# Nanobody substitutions against an archaeal succinylglutamate desuccinylase/aspartoacylase domain protein

The surface this nanobody covers consists mostly of loops and strands, with charged side chains beside aromatic and aliphatic ones. It belongs to the target, a succinylglutamate desuccinylase/aspartoacylase catalytic domain-containing protein from Archaea.

Target sequence: MRVEKRGDGDPEFTVIGSLHGDEPAGKNAIETVLGEGLEFERPVQFIVANEKALEKDVRFTECDPNRSFPGDSESKCYEERLAAEIMEQIEGTKVLDLHTTHSYPQPFATFSNLNDTTRDLMRSTGVKEAVYFPDGIGALNEQANAVVVETGYQKTEQAEANAVGVIRNFLADQGVIDGEFERSDPSIFKRFDTVEGDWEFTAENFKKVRAGESFAERGGEKLVAKEDFYPVLMSTEGYNGQLGFKAKKIEELTG

Starting nanobody (VHH, 119 residues): DVQLVESGGGLVQAGGSLRLSCAASGFTLGDYTMYWGRQAPGKGREWVSGIWYDRDNTYYADSVKGRFTISRDNAKNTLYLQMNNLKPEDTALYYCARLNDIADYPDYWGQGTQVTVSS

Predicted starting complex, target first:
């Protein structure tokens, strides 16, 4: 991994990009922000995580790092050793972890721990939607005070531009850099079902589908909701054999 | 409906072997990355072994590497965990889980099957 520190003192914040090597938007966004000549009023570190996987343009080289936290420095798997290095490096900091997705073009957050720290992190990113995954095993955001932001479609200019905007908003809101920011009150969603099959998605993620409404189709067959739900992470061709998640809105952050 | 049903657990003496099965229904098991996890009483959950949907990649936790073998039979829609040279430390509830490409979290798992290894 590559670590770039800014500001005086021990880091209070960490921005991670490219934990997966086929998601270069986070790496590129970090390089863009560091190249802007910003003055850092509080200590922050930037991590470009999986440099070996980035070089090969693969998700991971030996094992999935986001199945490997908190890591093992003695492991034969490179990414499991990398996860241990990341855990040591980020200790005691608030962590923003930048990913990309196949399902949504705008930033949204994912997280595994619902507490005051992660609520504050989500508000600092400017996202309008967040997805709660309490059941994760071996993920970074389970093991740390971390929030993932999915910045847009994988390997797109839009996802990279979104990532720059998220980093700047986060750092400005936390008083790390000077600048304008928007403090958000995201809606929080929790999945309750997975929609199977190779469907064409005909609704919108994060917008309520009502019982009786069609939300997907396949060769003239329509998939009709039997209950109210929110589509979350649904994508026509994003995933093999799955459309995405049905979710419920569990709360909105306010204040 | 997606279901995962584990079987093959039981009581075994240290050094013994067990083969766990995870019968899948409501989806084609071969299209998904699958994991075995375990949880001992009073301890956190851990991943034990995983198999990618294309069978080119497998994962083993260091504590079980060389002793456990994950496999699947797509014709029977069943995942297996062969456990050899069992140790008291392997005592846990063993469960299978389905992962997906949508998010880095399991979306379904079974109730589990108990493995108890006596010294």
């Amino acid at each position: 991994m590559r670590v770039e520190k800014r500001g005086d003192g021990d880091p209070e914040f960490t921005v991670i990009g490219s934990l997966h090597g086929d998601e270069p938007a986070g790496k590129n966004a970090i390089e863009t922000v560091l190249g802007e000549g910003l003055e850092f009023e509080r200590p922050v570190q930037f991590i470009v995580a999986n440099e070996k996987a980035l070089e090969k343009d693969v998700r991971f080289t030996e094992c999935d790092p986001n199945r490997s936290f908190p890591g093992d420095s003695e492991s034969k798997c490179y990414e499991e050793r990398l996860a241990a290095e990341i855990m040591e490096q980020i200790e005691g900091t608030k962590v923003l972890d930048l990913h990309t997705t196949h399902s949504y073009p705008q930033p949204f957050a994912t997280f595994s721990n619902l507490n005051d720290t992660t609520r504050d992190l989500m508000r600092s990113t400017g996202v309008k939607e967040a997805v709660y995954f309490p059941d994760g095993i071996g993920a970074l955001n389970e093991q740390a005070n971390a929030v993932v932001v999915e910045t847009g479609y994988q390997k797109t200019e839009q996802a990279e531009a979104n990532a720059v905007g998220v980093i700047r908003n986060f750092l400005a809101d936390q008083g790390v850099i000077d600048g304008e920011f928007e403090r958000s009150d995201p809606s929080i969603f929790k999945r309750f079902d997975t929609v199977e099959g190779d469907w064409e998605f005909t609704a919108e993620n994060f917008k309520k589908v009502r019982a009786g409404e069609s939300f997907a189709e396949r060769g003239g067959e329509k998939l009709v909701a039997k209950e109210d739900f929110y589509p979350v992470l649904m994508s026509t061709e994003g995933y093999n054999g799955q459309l995405g998640f049905k979710a419920k809105k569990i709360e909105e952050l306010t204040g | 409906d997606v279901q995962l049903v584990e079987s093959g657990g039981g009581l075994v003496q240290a050094g013994g072997s067990l083969r766990l099965s995870c019968a899948a229904s409501g989806f084609t098991l071969g299209d998904y990355t699958m994991y075995w996890g375990r949880q001992a009483p009073g301890k956190g959950r851990e991943w034990v072994s995983g198999i990618w949907y294309d069978r080119d990649n497998t994962y083993y936790a260091d504590s079980v590497k060389g002793r456990f073998t994950i496999s699947r039979d797509n014709a029977k829609n069943t995942l297996y965990l062969q456990m050899n040279n069992l140790k008291p430390e392997d005592t846990a509830l063993y469960y299978c889980a389905r992962l997906n490409d949508i998010a880095d979290y399991p979306d379904y798992w079974g109730q589990g099957t108990q493995v108890t290894v006596s010294s």

Every structure and outcome here reflects a computed view of the interface, not a laboratory measurement. Numbering is sequential along each chain. Substitutions are always in the binder, and each variant is built on the baseline, the best design so far.

## p.Ile102Tyr and p.Tyr105Met

The p.Ile102Tyr and p.Tyr105Met variant, modelled with the target, is seemingly a weaker binder. In the baseline's CDR3, Ile102 sits against target Leu233, Tyr239, Gln242, Gly244 and Phe245, while Tyr105 touches target Phe133 and Gly136 and hydrogen-bonds to Asn141. The variant cannot be placed reliably, so its contacts are unknown.

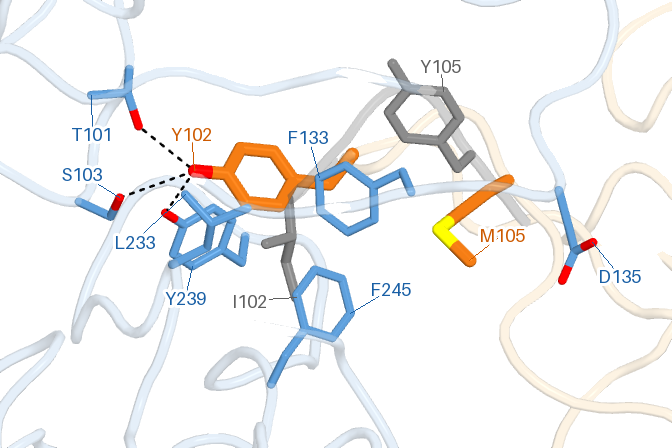
p.Ile102Tyr and p.Tyr105Met near target Phe133 and Tyr239, with old side chains gray, new ones orange and target residues blue. In every panel, a dashed line is a polar contact in that particular model; the description keeps to bonds found in a majority of the models.

## p.Tyr53Phe and p.Ile102Asp

Carrying p.Tyr53Phe and p.Ile102Asp, the binder is impaired in predicted binding. Its CDR2 Tyr53 has no consistent target contact, whereas its Ile102 occupies a largely hydrophobic patch. Burying a carboxylate there is probably costly, though no dependable pose confirms this.

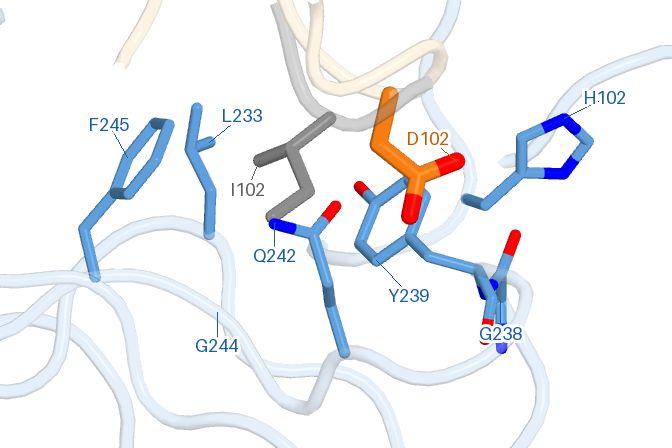
p.Ile102Asp, laid onto the earlier pose, near target Leu233, Tyr239 and Phe245.

## p.Asn100Ser and p.Tyr108Phe

Placing p.Asn100Ser and p.Tyr108Phe in the baseline favorably shifts computed binding. In CDR3, Asn100 only grazes target Arg67, Gln242 and Phe245. The smaller serine hydrogen-bonds to Gln242, bonds to Arg67 through its own backbone and rests against Phe245.

Binder Phe108 stays against target Thr194 but gives up the tyrosine's hydrogen bonds to target Asp193 and the Thr194 backbone. Neither substitution is tested alone, and both are carried forward.

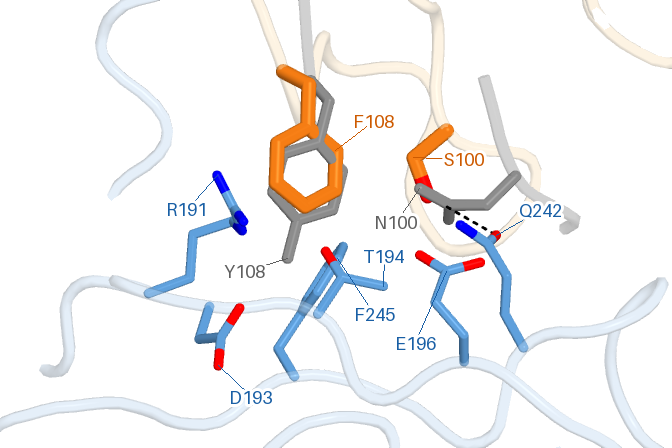
p.Asn100Ser and p.Tyr108Phe near target Asp193, Thr194, Gln242 and Phe245.

## p.Arg55Leu and p.Arg98Glu

The modelled p.Arg55Leu and p.Arg98Glu variant appears to be a much weaker binder. In the baseline, CDR2 Arg55 merely brushes target Phe60, while CDR3 Arg98 forms a salt bridge with target Glu196. Glutamate would set two negative charges together, a plausible cause, although the variant's pose is uncertain.

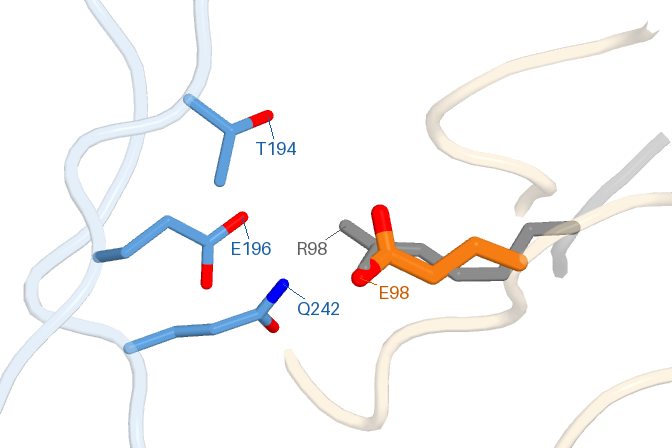
p.Arg98Glu near target Thr194, Glu196 and Gln242.

## p.Arg55Asp and p.Leu99Glu

With p.Arg55Asp and p.Leu99Glu, the binder is essentially unchanged in predicted binding. Its Glu99 keeps the leucine's packing against target Arg67 and adds a salt bridge, while its Asp55 loses the faint contact with target Phe60. The effects may cancel, or both may be small. Neither substitution is kept here.

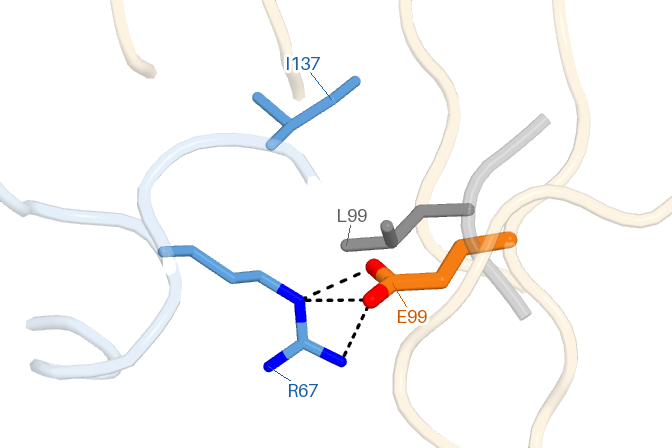
p.Leu99Glu near target Arg67 and Ile137.

## p.Asp104His and p.Asp107Asn

Introducing p.Asp104His and p.Asp107Asn shifts computed binding very unfavorably. Binder Asp104 forms salt bridges with target Arg59 and Arg67 and a hydrogen bond with Asn66. Binder Asp107 hydrogen-bonds to target Arg191, Thr194 and Gln242. Removing both CDR3 carboxylates probably disrupts these networks, but no reliable pose emerges.

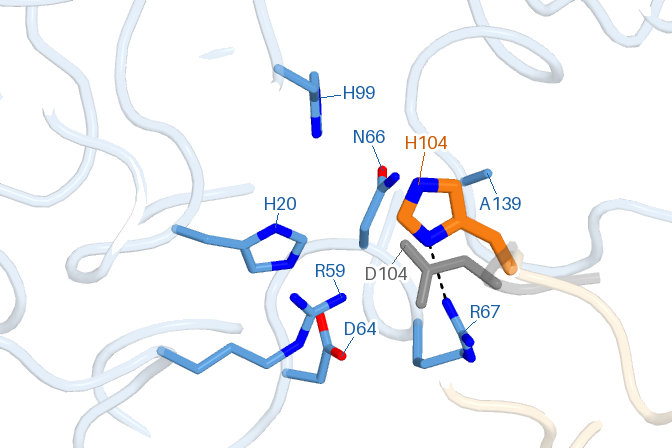
p.Asp104His near target Arg59, Asn66 and Arg67.

## p.Tyr35His and p.Arg98Leu

The p.Tyr35His and p.Arg98Leu variant is modelled as a far weaker binder. Baseline Tyr35, in CDR1, hydrogen-bonds to the backbone of target Arg67 and touches Ile137. Histidine may be too short to do the same, and leucine at 98 cannot form a salt bridge with target Glu196. The variant's own contacts are unresolved.

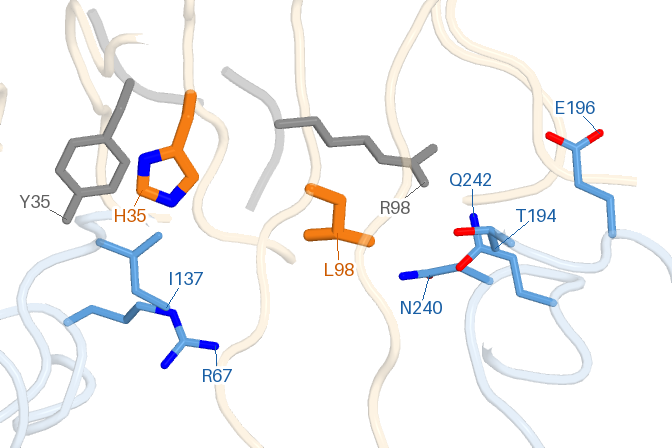
p.Tyr35His and p.Arg98Leu near target Arg67, Ile137 and Glu196.

## p.Ile102Phe and p.Pro106Val

Bearing p.Ile102Phe and p.Pro106Val, the binder is severely impaired in predicted binding. Its Pro106 normally lies against target Asp135 and Ile137. Valine might alter the loop's shape, or phenylalanine might crowd the patch around target Leu233 and Phe245. Without a trustworthy pose, both remain conjecture.

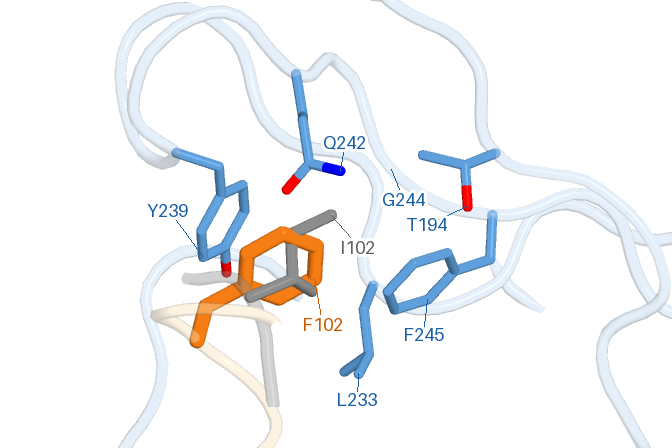
p.Ile102Phe near target Leu233, Tyr239 and Phe245.

## p.Leu99Glu and p.Asp101Gln

Adding p.Leu99Glu and p.Asp101Gln to the baseline favorably shifts expected binding. Binder Glu99 turns a packing contact with target Arg67 into a salt bridge. Where binder Asp101 skims target Tyr239, Asn240 and Gln242, glutamine settles against Gln242 and hydrogen-bonds to it through its own backbone, although binder Ser100 loses its bond to that residue.

Both are carried forward. Glu99 gives no net gain alongside p.Arg55Asp, so its individual share is unclear.

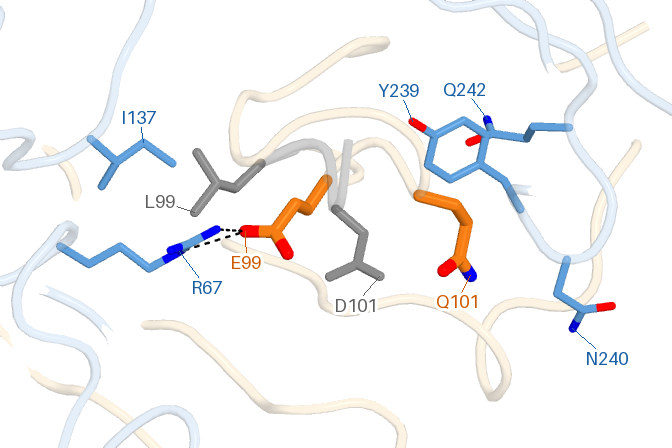
p.Leu99Glu and p.Asp101Gln near target Arg67, Asn240 and Gln242.

## p.Arg98Gln

The p.Arg98Gln variant, modelled in complex, is seemingly a much weaker binder. Glutamine is polar but shorter and uncharged, so it cannot reproduce the salt bridge to target Glu196. The pose is uncertain, but this lone substitution ties the loss to binder position 98.

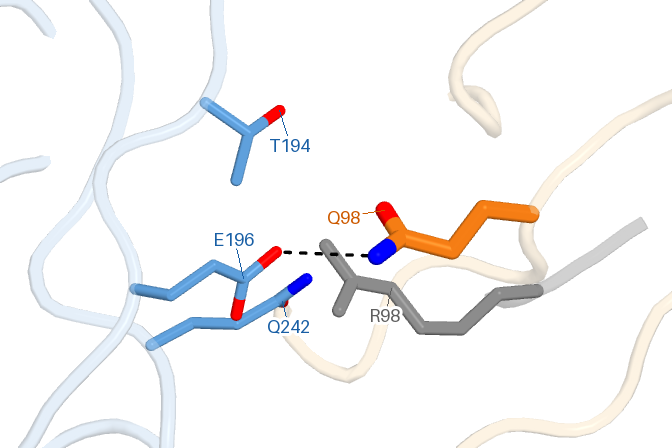
p.Arg98Gln near target Thr194, Glu196 and Gln242.

## p.Pro106Phe

Carrying p.Pro106Phe, the binder is improved in predicted binding. In this baseline the proline hardly reaches target Asp135 and Arg191, whereas phenylalanine lies against target Arg67. Aromatic rings pair well with arginine, which may explain the gain.

Elsewhere, binder Arg45 and Trp47 gain packing against target Ile137 and Arg67 respectively, and binder Arg55 hydrogen-bonds to the backbone of target Phe60. Binder Gln101 loses its packing against target Gln242, and binder Tyr105 releases target Gly136 and Asn141. Phe106 joins the baseline.

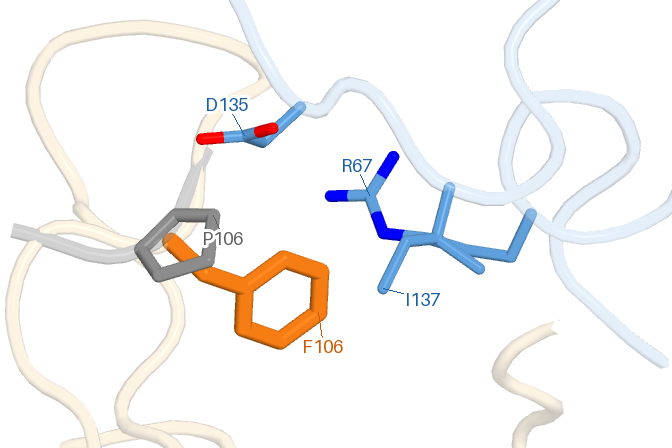
p.Pro106Phe near target Arg67, Asp135 and Ile137.

## p.Arg98Ala

Placed in the baseline, p.Arg98Ala shifts computed binding sharply for the worse. The salt bridge to target Glu196 disappears, and alanine finds no lasting contact. Binder Val2 also leaves Glu196, and binder Arg55 leaves target Phe60, suggesting that the bridge helps seat the wider interface.

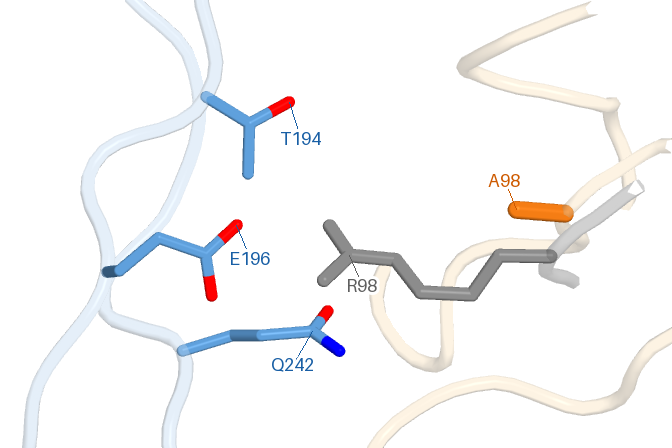
p.Arg98Ala near target Thr194, Glu196 and Gln242.

## p.Asp104Gly and p.Tyr105Pro

The modelled p.Asp104Gly and p.Tyr105Pro variant appears to bind far more weakly. Glycine forfeits the salt bridges to target Arg59 and Arg67 and the hydrogen bond to Asn66. Proline still touches target Phe133 but no longer Arg191, and binder Ala103 comes away from target Phe245. Lost charge pairing and an altered backbone could both contribute.

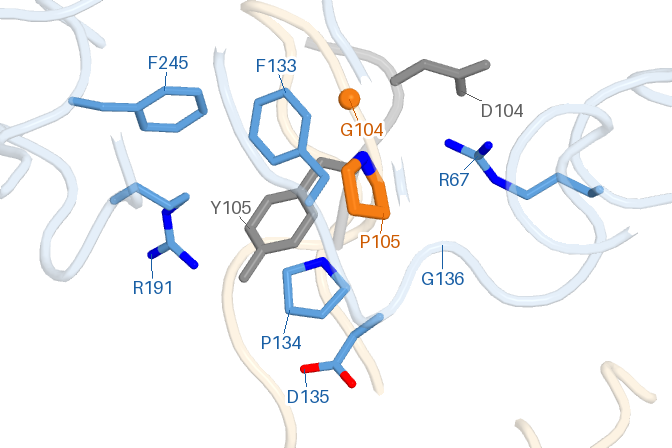
p.Asp104Gly and p.Tyr105Pro near target Arg67, Phe133 and Arg191.

## p.Arg55Tyr and p.Ile102Phe

With p.Arg55Tyr and p.Ile102Phe, the binder is greatly impaired in expected binding. Its Phe102 keeps the isoleucine's partners and also reaches target Ser103 and Leu243. However, its Tyr55 lacks the arginine's hold on target Phe60, and its Tyr59 loses a hydrogen bond to target Glu80. The larger ring may touch more of the target without fitting better, though its effect is not isolated.

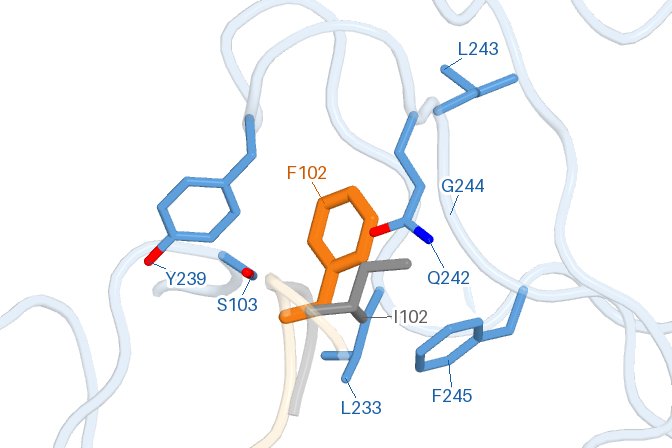
p.Ile102Phe near target Ser103, Leu233, Leu243 and Phe245.

## p.Tyr32Asp and p.Asp107Thr

Together, p.Tyr32Asp and p.Asp107Thr shift predicted binding very unfavorably. In CDR1, Tyr32 leans on target Gln242, which aspartate scarcely reaches. Binder Thr107 loses the hydrogen bonds to target Arg191, Thr194 and Gln242. Removing a negative charge near target Glu196 apparently does not compensate.

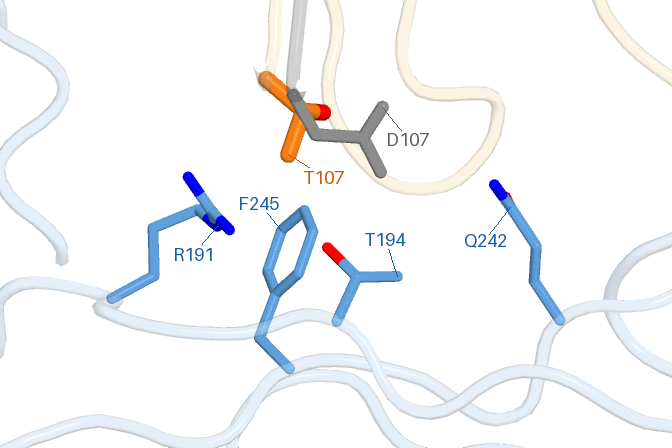
p.Asp107Thr near target Arg191, Thr194 and Gln242.

## p.Arg55Trp

The p.Arg55Trp variant is modelled as a weaker binder. Arginine lies against target Phe60 and hydrogen-bonds to its backbone, whereas tryptophan makes no stable contact. Binder Tyr59 also loses its bond to target Glu80. In this baseline, a long, flexible donor seems to reach the target better than a rigid ring.

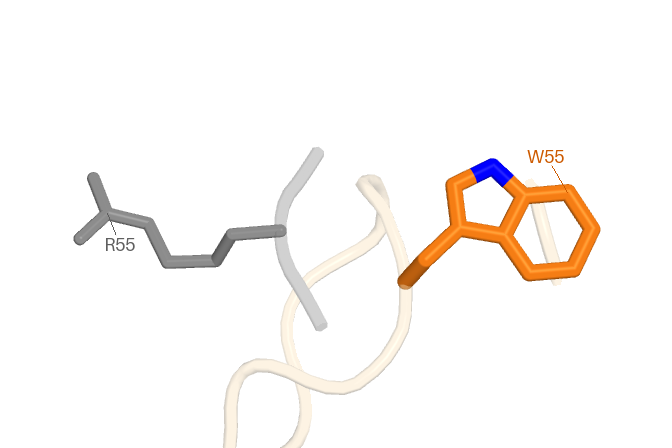
p.Arg55Trp, with the old binder laid onto the new pose and no target residue close enough to draw.

## The design with p.Leu99Glu, p.Asn100Ser, p.Asp101Gln, p.Pro106Phe and p.Tyr108Phe

The best design overall carries these five CDR3 substitutions. It is predicted to bind far better than the starting nanobody, with moderate confidence in the modelled interface.

Final sequence: DVQLVESGGGLVQAGGSLRLSCAASGFTLGDYTMYWGRQAPGKGREWVSGIWYDRDNTYYADSVKGRFTISRDNAKNTLYLQMNNLKPEDTALYYCARESQIADYFDFWGQGTQVTVSS

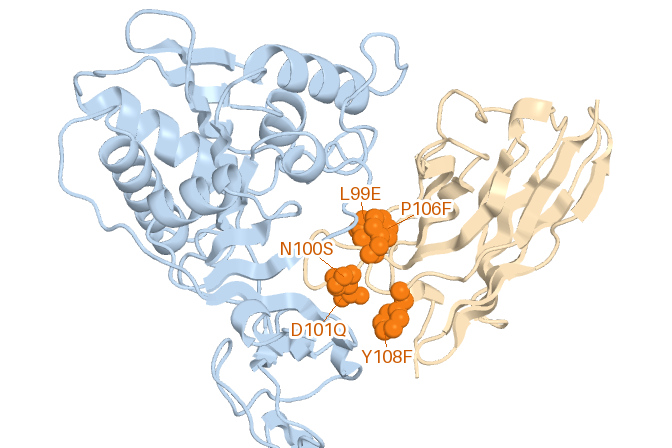
The whole final complex, with the target pale blue, the binder pale orange and side chains that differ from the start as orange spheres.

## What this target wants from a binder

The predictions favor a CDR3 that matches the target's charges. The clearest case is binder Arg98 opposite target Glu196, since every variant replacing it fares far worse. Around target Arg67, they favor acidic binder residues at 99 and 104 and an aromatic ring at 106, though only Phe106 is tested alone.

Paired substitutions support binder Ile102 in the patch around target Leu233, Tyr239 and Phe245, and binder Asp107 beside target Thr194 and Gln242. They also favor a small Ser100, a neutral Gln101 and Phe108 in the binder. Outside CDR3, binder Arg55 appears worth keeping once it engages target Phe60.

The predictions argue against neutralizing or reversing the binder's charge at 98, placing an aromatic or acidic side chain at 102, removing the carboxylates at 104 and 107, or putting a bulky ring at 55.